# Nanobody variants against a bacterial DUF1737 domain-containing protein

Target, a DUF1737 domain-containing protein: MNEKQRVYRFLTGVDDATFCHRVTEALSKGWELHGSPSYAYDAEARVMKCGQAVTKLVEPFEYSRDVVLGEL

Starting nanobody (both chains are numbered sequentially): QVQLQESGGGLVQAGGSLRLSCKASGISLSSAFTTWYRQAPGKERELVALISTSGTTYTVDSVKGRFTISRDNVQNTVYLEMNNLKPEDTAVYYCNAISDDDDEEYWGQGTQVTVSS

Co-folded model of the target and the binder:
């Protein structure tokens, strides 16, 4: 039944509309939200950063470090 | 190695126009969220406009109708067309890209835009 393979991305970005649009586009490509968002201060950049884990079920493939996750 | 290079800034009279370019190497902007930010002296950096991987655009209200973002996939370049410029548009403009290929963030060095009254 679940012959698919699950893949993972942790999307991050500055706390502005860019992050919302990026997460929304990922959802439109079949990624699903995983867990609660993260929100933290980046002291070096002096801005708040957002994070959101997403997962997707894809056809099985042999994993390597060269896989481009965003294009699955 | 990844580089973003802004160009097209300069001094312009109020009401004038400029077109900024952000040329990328080492990544494809067709696979990235590309964003223009700006920062005036003593102010926080602020979002101006973005273009998604699919070509969907967003511009903030303060520049809506005056600024247009676009992308040329052949030249691997994102543009910001700025019309009806006002003194409050004076800032350093930065190109930012977050690539879907590696989920990494990249910044250019910025280009100065100065709008005189």
């Amino acid at each position: 039944m679940n012959e698919k393979q699950r893949v993972y991305r942790f999307l991050t970005g500055v706390d502005d509309a860019t992050f919302c649009h990026r997460v929304t586009e990922a959802l439109s490509k079949g990624w699903e939200l995983h867990g609660s968002p993260s929100y933290a201060y980046d002291a070096e950049a002096r801005v708040m950063k957002c994070g959101q884990a997403v997962t997707k079920l894809v056809e099985p493939f042999e994993y390597s470090r060269d896989v481009v996750l965003g294009e699955l | 190695q990844v580089q973003l290079q802004e160009s097209g800034g300069g001094l312009v009279q109020a009401g004038g126009s400029l077109r900024l370019s952000c040329k990328a190497s080492g990544i494809s902007l067709s696979s990235a969220f590309t964003t223009w930010y700006r920062q005036a002296p003593g102010k926080e950096r602020e979002l101006v406009a973005l273009i998604s991987t699919s070509g969907t655009t967003y511009t903030v209200d303060s520049v809506k109708g005056r600024f247009t973002i676009s992308r040329d996939n052949v030249q691997n370049t994102v543009y910001l067309e700025m019309n009806n410029l006002k003194p409050e548009d004076t800032a350093v403009y930065y190109c930012n890209a977050i690539s879907d290929d590696d989920d990494e963030e990249y910044w250019g060095q910025g280009t100065q835009v100065t709008v005189s009254s």

All structures and binding effects here are computed, and none has been measured.

## Thr34Gly, Tyr58Phe and Asp101Leu

With Thr34Gly, Tyr58Phe and Asp101Leu together, predicted affinity rises over the starting design, and this variant becomes the parent. In the binder's CDR3, Asp101 lies against target Val68 but puts a negative charge near target Glu71. Leucine removes that charge, rests against both residues and forms a backbone-to-backbone hydrogen bond with target Gly70.

In CDR2, Phe58 covers target Ala17 and His21 as tyrosine does, while CDR1 position 34 has no lasting contact either way. Relief of charge repulsion is a plausible reason for the gain, though no replacement is tested alone.

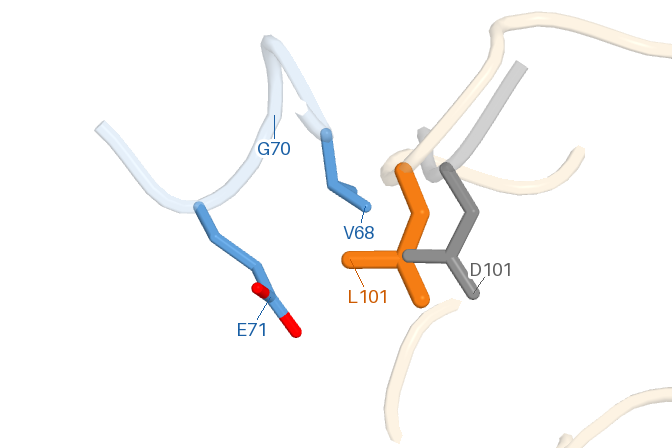
Asp101Leu beside target Val68, Gly70 and Glu71, with the old side chain gray, the new one orange and target residues blue. Each close-up shows one of several predicted models, with close polar atoms joined by dashes; the text follows the consensus of the predictions, so the two can differ.

## Ser52Tyr

Ser52Tyr scores far below the parent. The small CDR2 serine hydrogen-bonds to target Glu25. Tyrosine gives up that bond for one to target His21, and its neighbors suffer: binder Phe33 and Ser54 lose contacts with Glu25, and binder Phe58 leaves target Ala17. The ring seems too large for this spot.

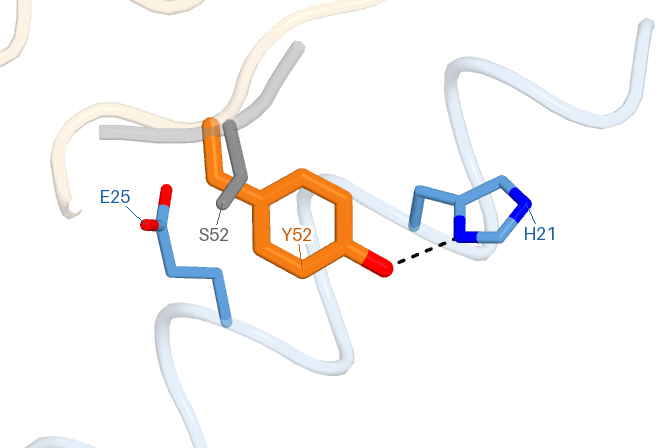
Ser52Tyr with target His21 and Glu25.

## Ser52His

The modelled interface deteriorates sharply with Ser52His. Histidine leans against target His21 and Glu25 without replacing serine's hydrogen bond. The same neighboring contacts disappear as with tyrosine, which again suggests crowding.

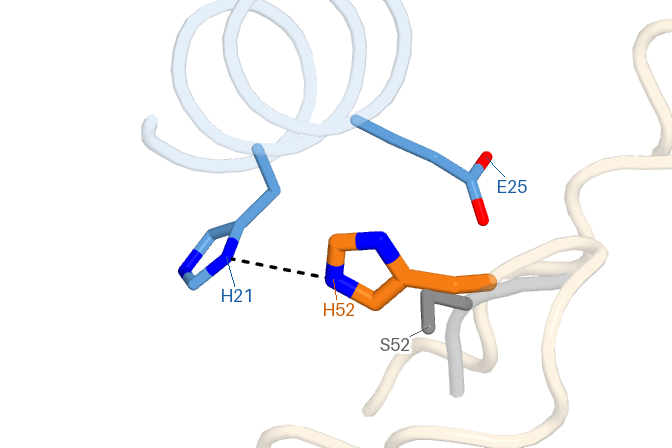
Ser52His with target His21 and Glu25.

## Thr53Tyr

Thr53Tyr is far inferior by the score. In CDR2, Thr53 hydrogen-bonds to target Glu25 and Lys29, as suits a hydroxyl that can both donate and accept. Tyrosine only rests against Glu25, probably because its own hydroxyl sits too far from the backbone to do the same job.

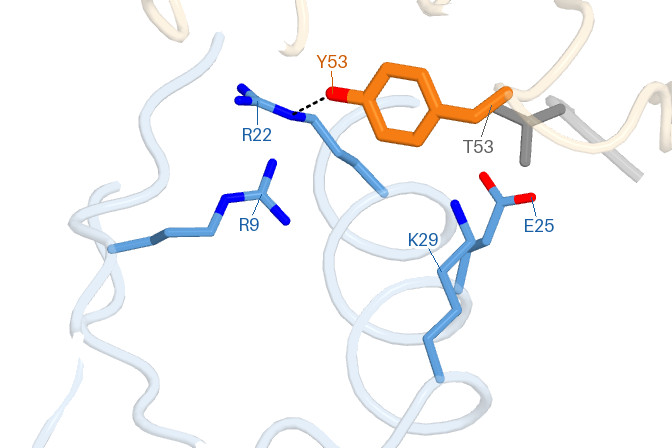
Thr53Tyr with target Arg9, Arg22, Glu25 and Lys29.

## Thr35Asp, Ser54Tyr and Asp100Glu

Predicted affinity falls when Thr35Asp, Ser54Tyr and Asp100Glu are combined. Binder Asp35 turns a marginal contact with target Thr18 into a hydrogen bond, while binder Tyr37 loses its bond there. Binder Tyr54 trades serine's side-chain bond to target Glu25 for packing against Glu25 and Lys29 and a bond to Ser28.

In CDR3, the longer Glu100 keeps aspartate's salt bridge to target Lys29, but loses target Arg9 and approaches the like-charged Glu25. That looks costly, although the three effects cannot be separated.

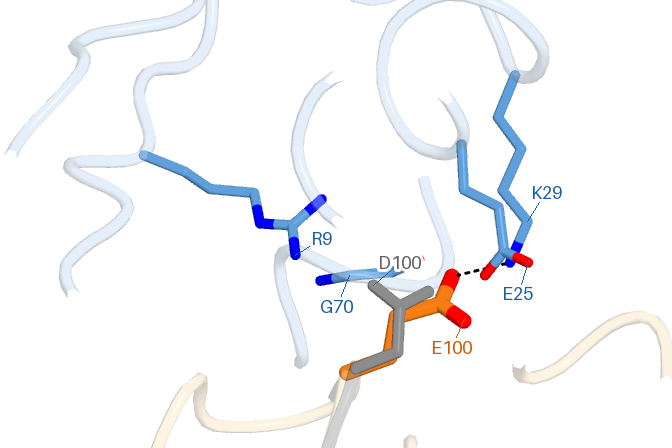
Asp100Glu with target Arg9, Glu25, Lys29 and Gly70.

## Ser52Arg

Ser52Arg lowers predicted affinity steeply. Arginine might be expected to pair with target Glu25, but it bonds to target His21 instead. Serine's bond to Glu25 goes, as does the side-chain bond from binder Ser54. A complementary charge apparently helps little where the side chain does not fit.

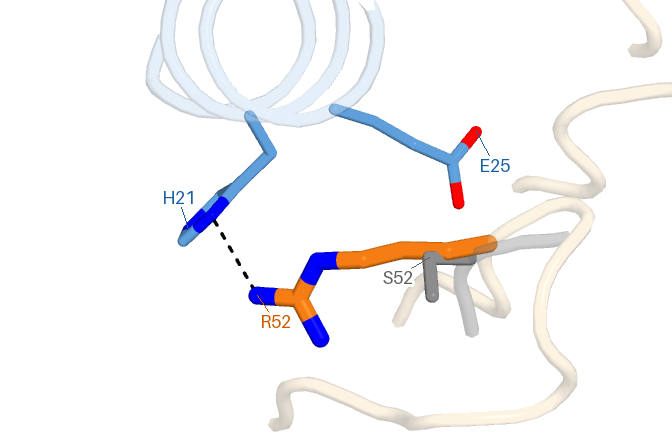
Ser52Arg with target His21 and Glu25.

## Asp103Asn

The Asp103Asn variant scores well below the parent. Asp103 in CDR3 forms salt bridges with target Arg9 and Arg22. Asparagine is similar in size but neutral, and manages only hydrogen bonds to Arg22 and the backbone of target Phe10. Binder Asp100 picks up a bridge to Arg22, yet the charge at 103 still appears important.

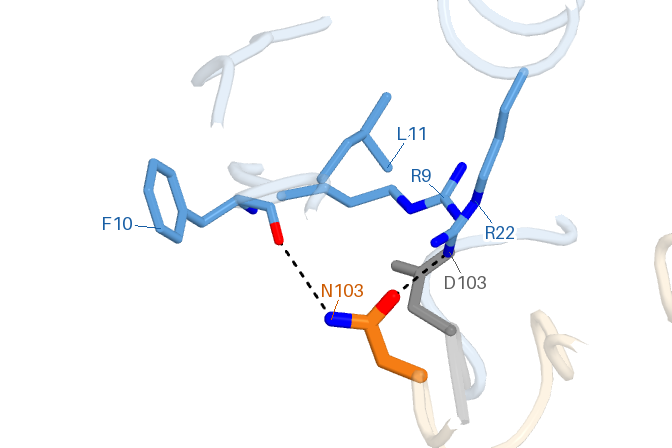
Asp103Asn with target Arg9, Phe10, Leu11 and Arg22.

## Asp103Glu

Asp103Glu is inferior by the score, though less so than asparagine. Glutamate retains the salt bridges to target Arg9 and Arg22, so the contacts do not explain the drop. Its extra length and flexibility may make the same pairing less favorable.

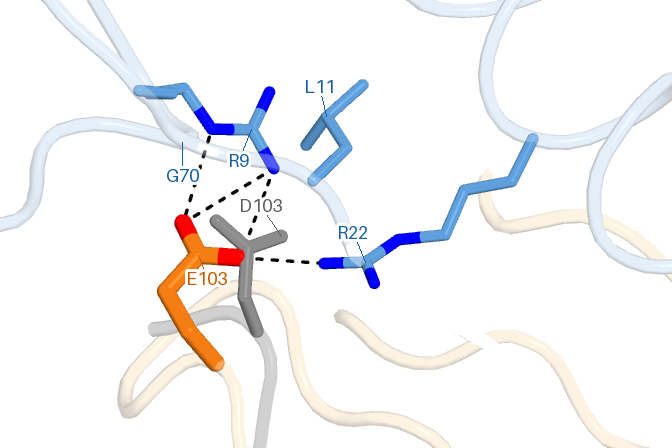
Asp103Glu with target Arg9, Leu11, Arg22 and Gly70.

## Phe33Leu and Ser54Gly

With Phe33Leu and Ser54Gly, the modelled interface deteriorates. The CDR1 ring of Phe33 spreads across His21, Arg22 and Glu25 on a target helix, whereas leucine reaches only target Thr18. Binder Gly54 keeps the backbone hydrogen bond to Glu25 but has no hydroxyl to add. Either loss could contribute.

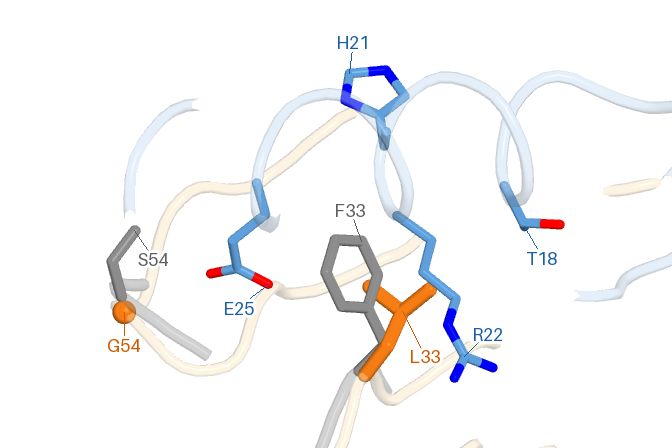
Phe33Leu and Ser54Gly with target Thr18, His21, Arg22 and Glu25.

## Leu50Val, Thr53Ile and Asp103Glu

Leu50Val, Thr53Ile and Asp103Glu together score far below the parent. In CDR2, the shorter Val50 still touches target Thr18 but no longer His21, and Ile53 cannot make threonine's side-chain bonds to target Glu25 and Lys29. Binder Glu103 again keeps its arginine partners. Since Asp103Glu alone costs less, the CDR2 replacements probably add to the damage.

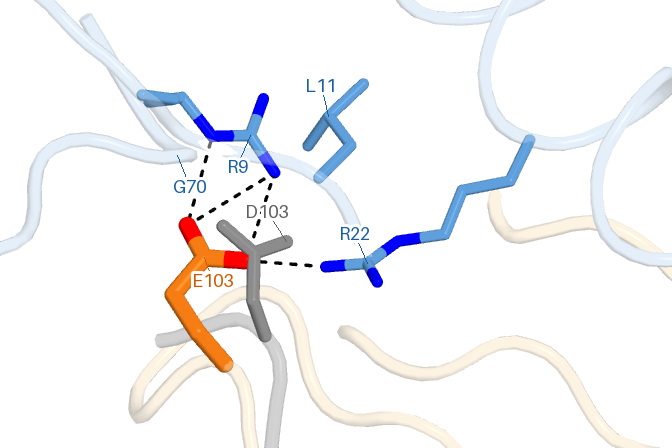
Asp103Glu with target Arg9, Leu11, Arg22 and Gly70.

## Thr53Glu

Predicted affinity falls with Thr53Glu. The binder gains a salt bridge to target Lys29, but loses threonine's side-chain hydrogen bonds and places a negative charge beside target Glu25. With opposite charges so close together on the target, a neutral hydroxyl seems the better partner.

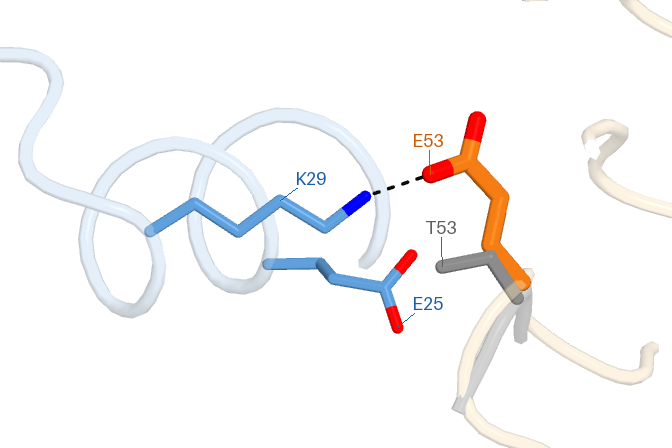
Thr53Glu with target Glu25 and Lys29.

## Leu50Arg

Leu50Arg makes the modelled interface deteriorate badly. Arginine preserves leucine's packing against target Thr18 and His21 and even hydrogen-bonds to them. However, binder Ser52 and the Thr53 backbone lose their bonds to target Glu25, and framework Tyr37 loses its bond to Thr18. The long, charged side chain likely unsettles the surrounding network.

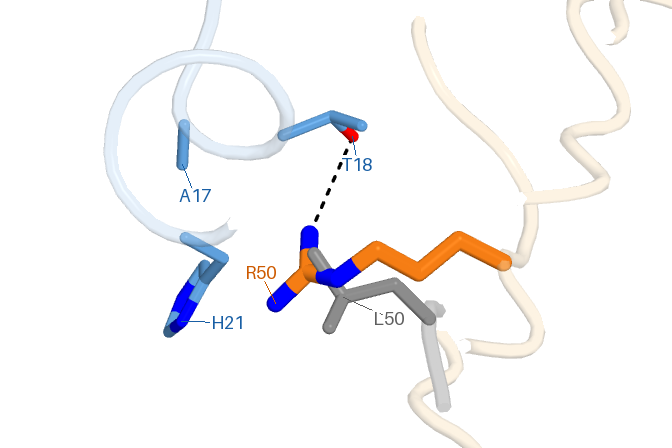
Leu50Arg with target Ala17, Thr18 and His21.

## Thr53His

By the score, Thr53His is much inferior to the parent. Histidine keeps a hydrogen bond to target Lys29 and the backbone bond to target Glu25. The side-chain bond to Glu25 is gone, and binder Phe33 also loses touch with that residue. Serving just one of threonine's partners appears insufficient.

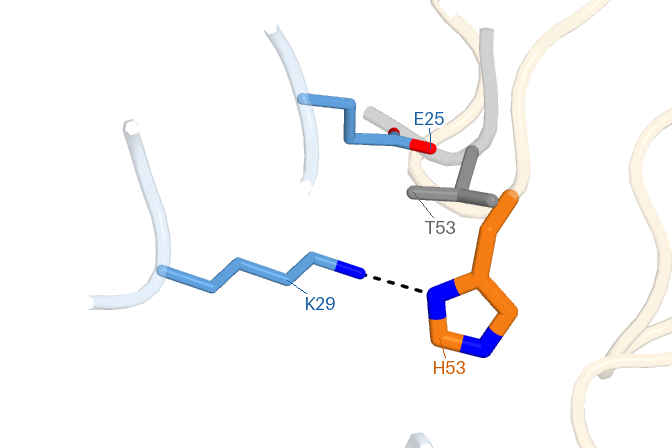
Thr53His with target Glu25 and Lys29.

## Ser54Leu

The Ser54Leu variant scores above the parent and takes its place. This CDR2 position gives up its side-chain hydrogen bond to target Glu25, keeps the backbone one, and now lies against Glu25 and Lys29. Charged residues have nonpolar stems, and covering these may be worth more than the serine's bond. Elsewhere, binder Leu47 gains contact with target Thr18 as binder Tyr37 loses its bond there.

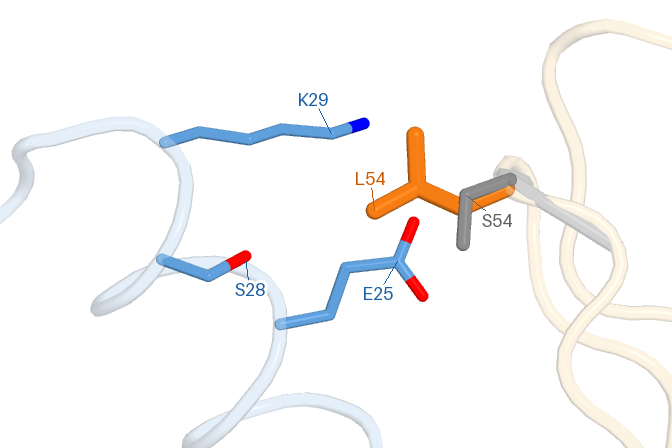
Ser54Leu with target Glu25, Ser28 and Lys29.

## Ser52Ala, Phe58Ile and Leu101Ile

Combining Ser52Ala, Phe58Ile and Leu101Ile lowers predicted affinity. Binder Ala52 is small but cannot hydrogen-bond through its side chain, and only grazes target Glu25. Binder Ile58 keeps target His21 but loses Ala17. Binder Ile101 still meets target Val68 and Glu71, without the backbone bond to Gly70, perhaps because branching near the backbone alters the loop. Each replacement removes something, so none can be singled out.

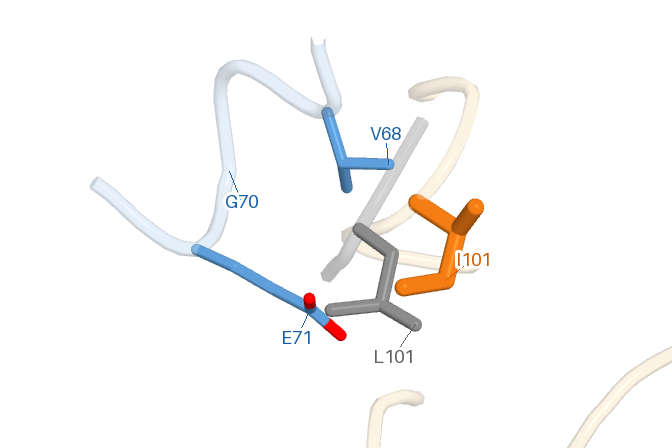
Leu101Ile with target Val68, Gly70 and Glu71.

## Leu50Phe and Thr56Val

The modelled interface improves with Leu50Phe and Thr56Val, and both carry forward into the new parent. Binder Phe50 retains target Thr18 and His21 and extends to Ala17, which binder Leu47 no longer touches. CDR2 position 56 makes no persistent contact before or after. Broader nonpolar coverage by the ring is the likelier explanation, but an indirect effect of valine remains possible.

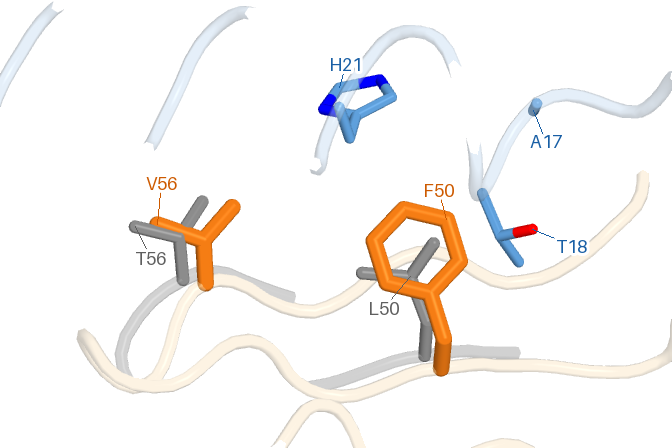
Leu50Phe and Thr56Val with target Ala17, Thr18 and His21.

## Phe33Asp and Thr53Glu

Predicted affinity falls a long way with Phe33Asp and Thr53Glu. Binder Asp33 forms a salt bridge to target Arg22, and binder Glu53 one to target Lys29. These come at the price of the aromatic packing and threonine's hydrogen bonds, and both acids sit near target Glu25, which probably repels them. Backbone bonds involving binder Leu54, Asp100 and Leu101 vanish too.

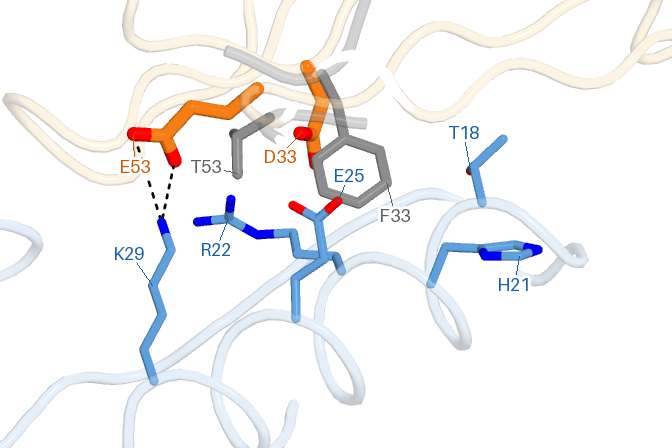
Phe33Asp and Thr53Glu with target Thr18, His21, Arg22, Glu25 and Lys29.

## Phe50Trp, Thr53Lys and Leu54Tyr

The variant carrying Phe50Trp, Thr53Lys and Leu54Tyr is far inferior by the score, and the nanobody shifts on the target. Binder Trp50 loses target Ala17, while binder Lys53 abandons target Glu25 and Lys29 for a salt bridge with Glu71. Binder Tyr54 packs where leucine does but lacks the backbone bond to Glu25. Together, the larger side chains may exceed the room around CDR2.

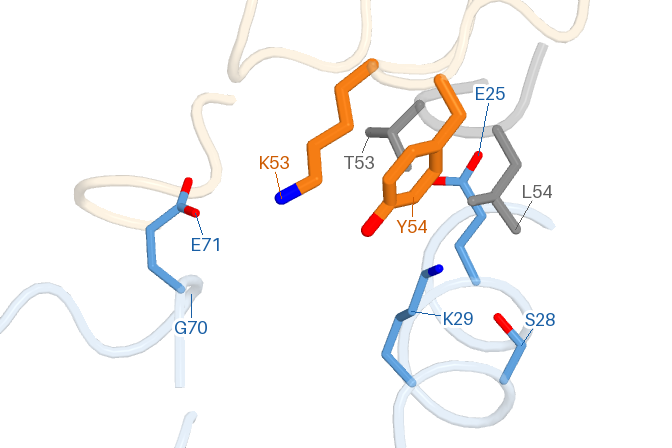
Leu54Tyr and Thr53Lys with target Glu25, Ser28, Lys29, Gly70 and Glu71.

## Thr53His, Leu54Asp and Asp103Phe

Thr53His, Leu54Asp and Asp103Phe give a variant that scores far below the parent. Its placement on the target is too uncertain for new contacts to be read. It removes the binder's hydroxyl at 53, its nonpolar cover at 54 and its charge at 103, so several useful features are probably lost at once.

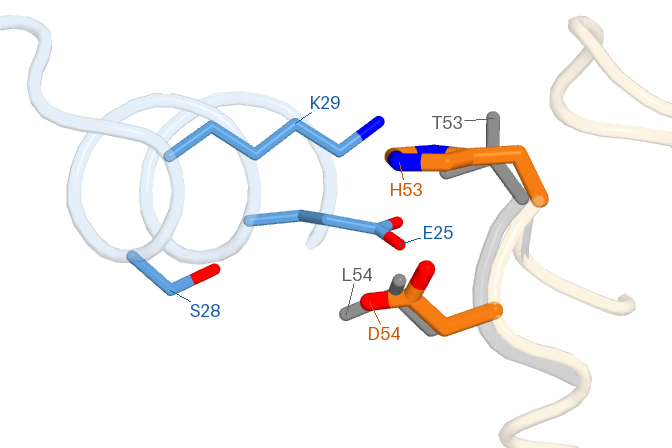
Thr53His and Leu54Asp, laid onto the parent's pose, with target Glu25, Ser28 and Lys29.

## The resulting design

The best design overall carries Thr34Gly, Leu50Phe, Ser54Leu, Thr56Val, Tyr58Phe and Asp101Leu. It scores far above the starting nanobody, and its interface is predicted with confidence.

Final sequence: QVQLQESGGGLVQAGGSLRLSCKASGISLSSAFGTWYRQAPGKERELVAFISTLGVTFTVDSVKGRFTISRDNVQNTVYLEMNNLKPEDTAVYYCNAISDLDDEEYWGQGTQVTVSS

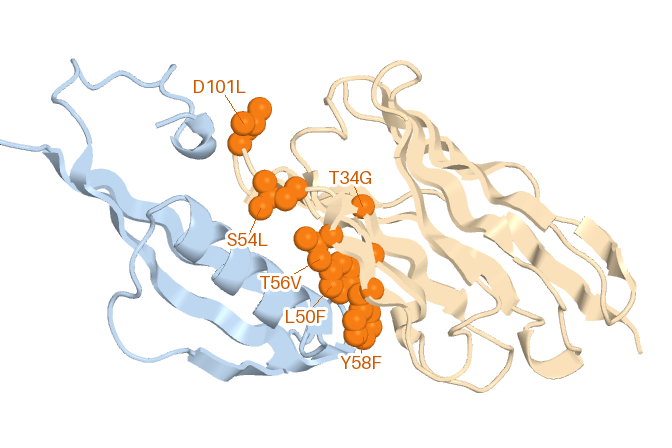
The final complex, with the target pale blue, the binder pale orange and side chains that differ from the start as orange spheres.

## What this target wants from a binder

Along the target helix from Ala17 to Lys29, the predictions favor nonpolar cover around a small polar core. The cover comes from binder Phe33, Phe50 and Phe58, with Leu54 over target Glu25 and Lys29, although among these only the replacement at 54 is shown to help on its own. The core needs short hydroxyl side chains: binder Ser52 for Glu25, and Thr53 for Glu25 and Lys29. Framework Tyr37 and Leu47 meet target Asp16, but are never varied.

In CDR3, the predictions favor aspartate at 103 for target Arg9 and Arg22 and, less certainly, aspartate at 100 for Arg9 and Lys29. Leucine at 101 appears to suit target Val68 and Glu71.

Avoid bulky side chains at binder positions 52 and 53, arginine at 50, and neutralizing or lengthening Asp103. Be wary of giving up the Phe33 ring or placing acids near target Glu25 or Glu71. In these models, a new salt bridge or hydrogen bond seldom makes up for disturbing the contacts around Glu25.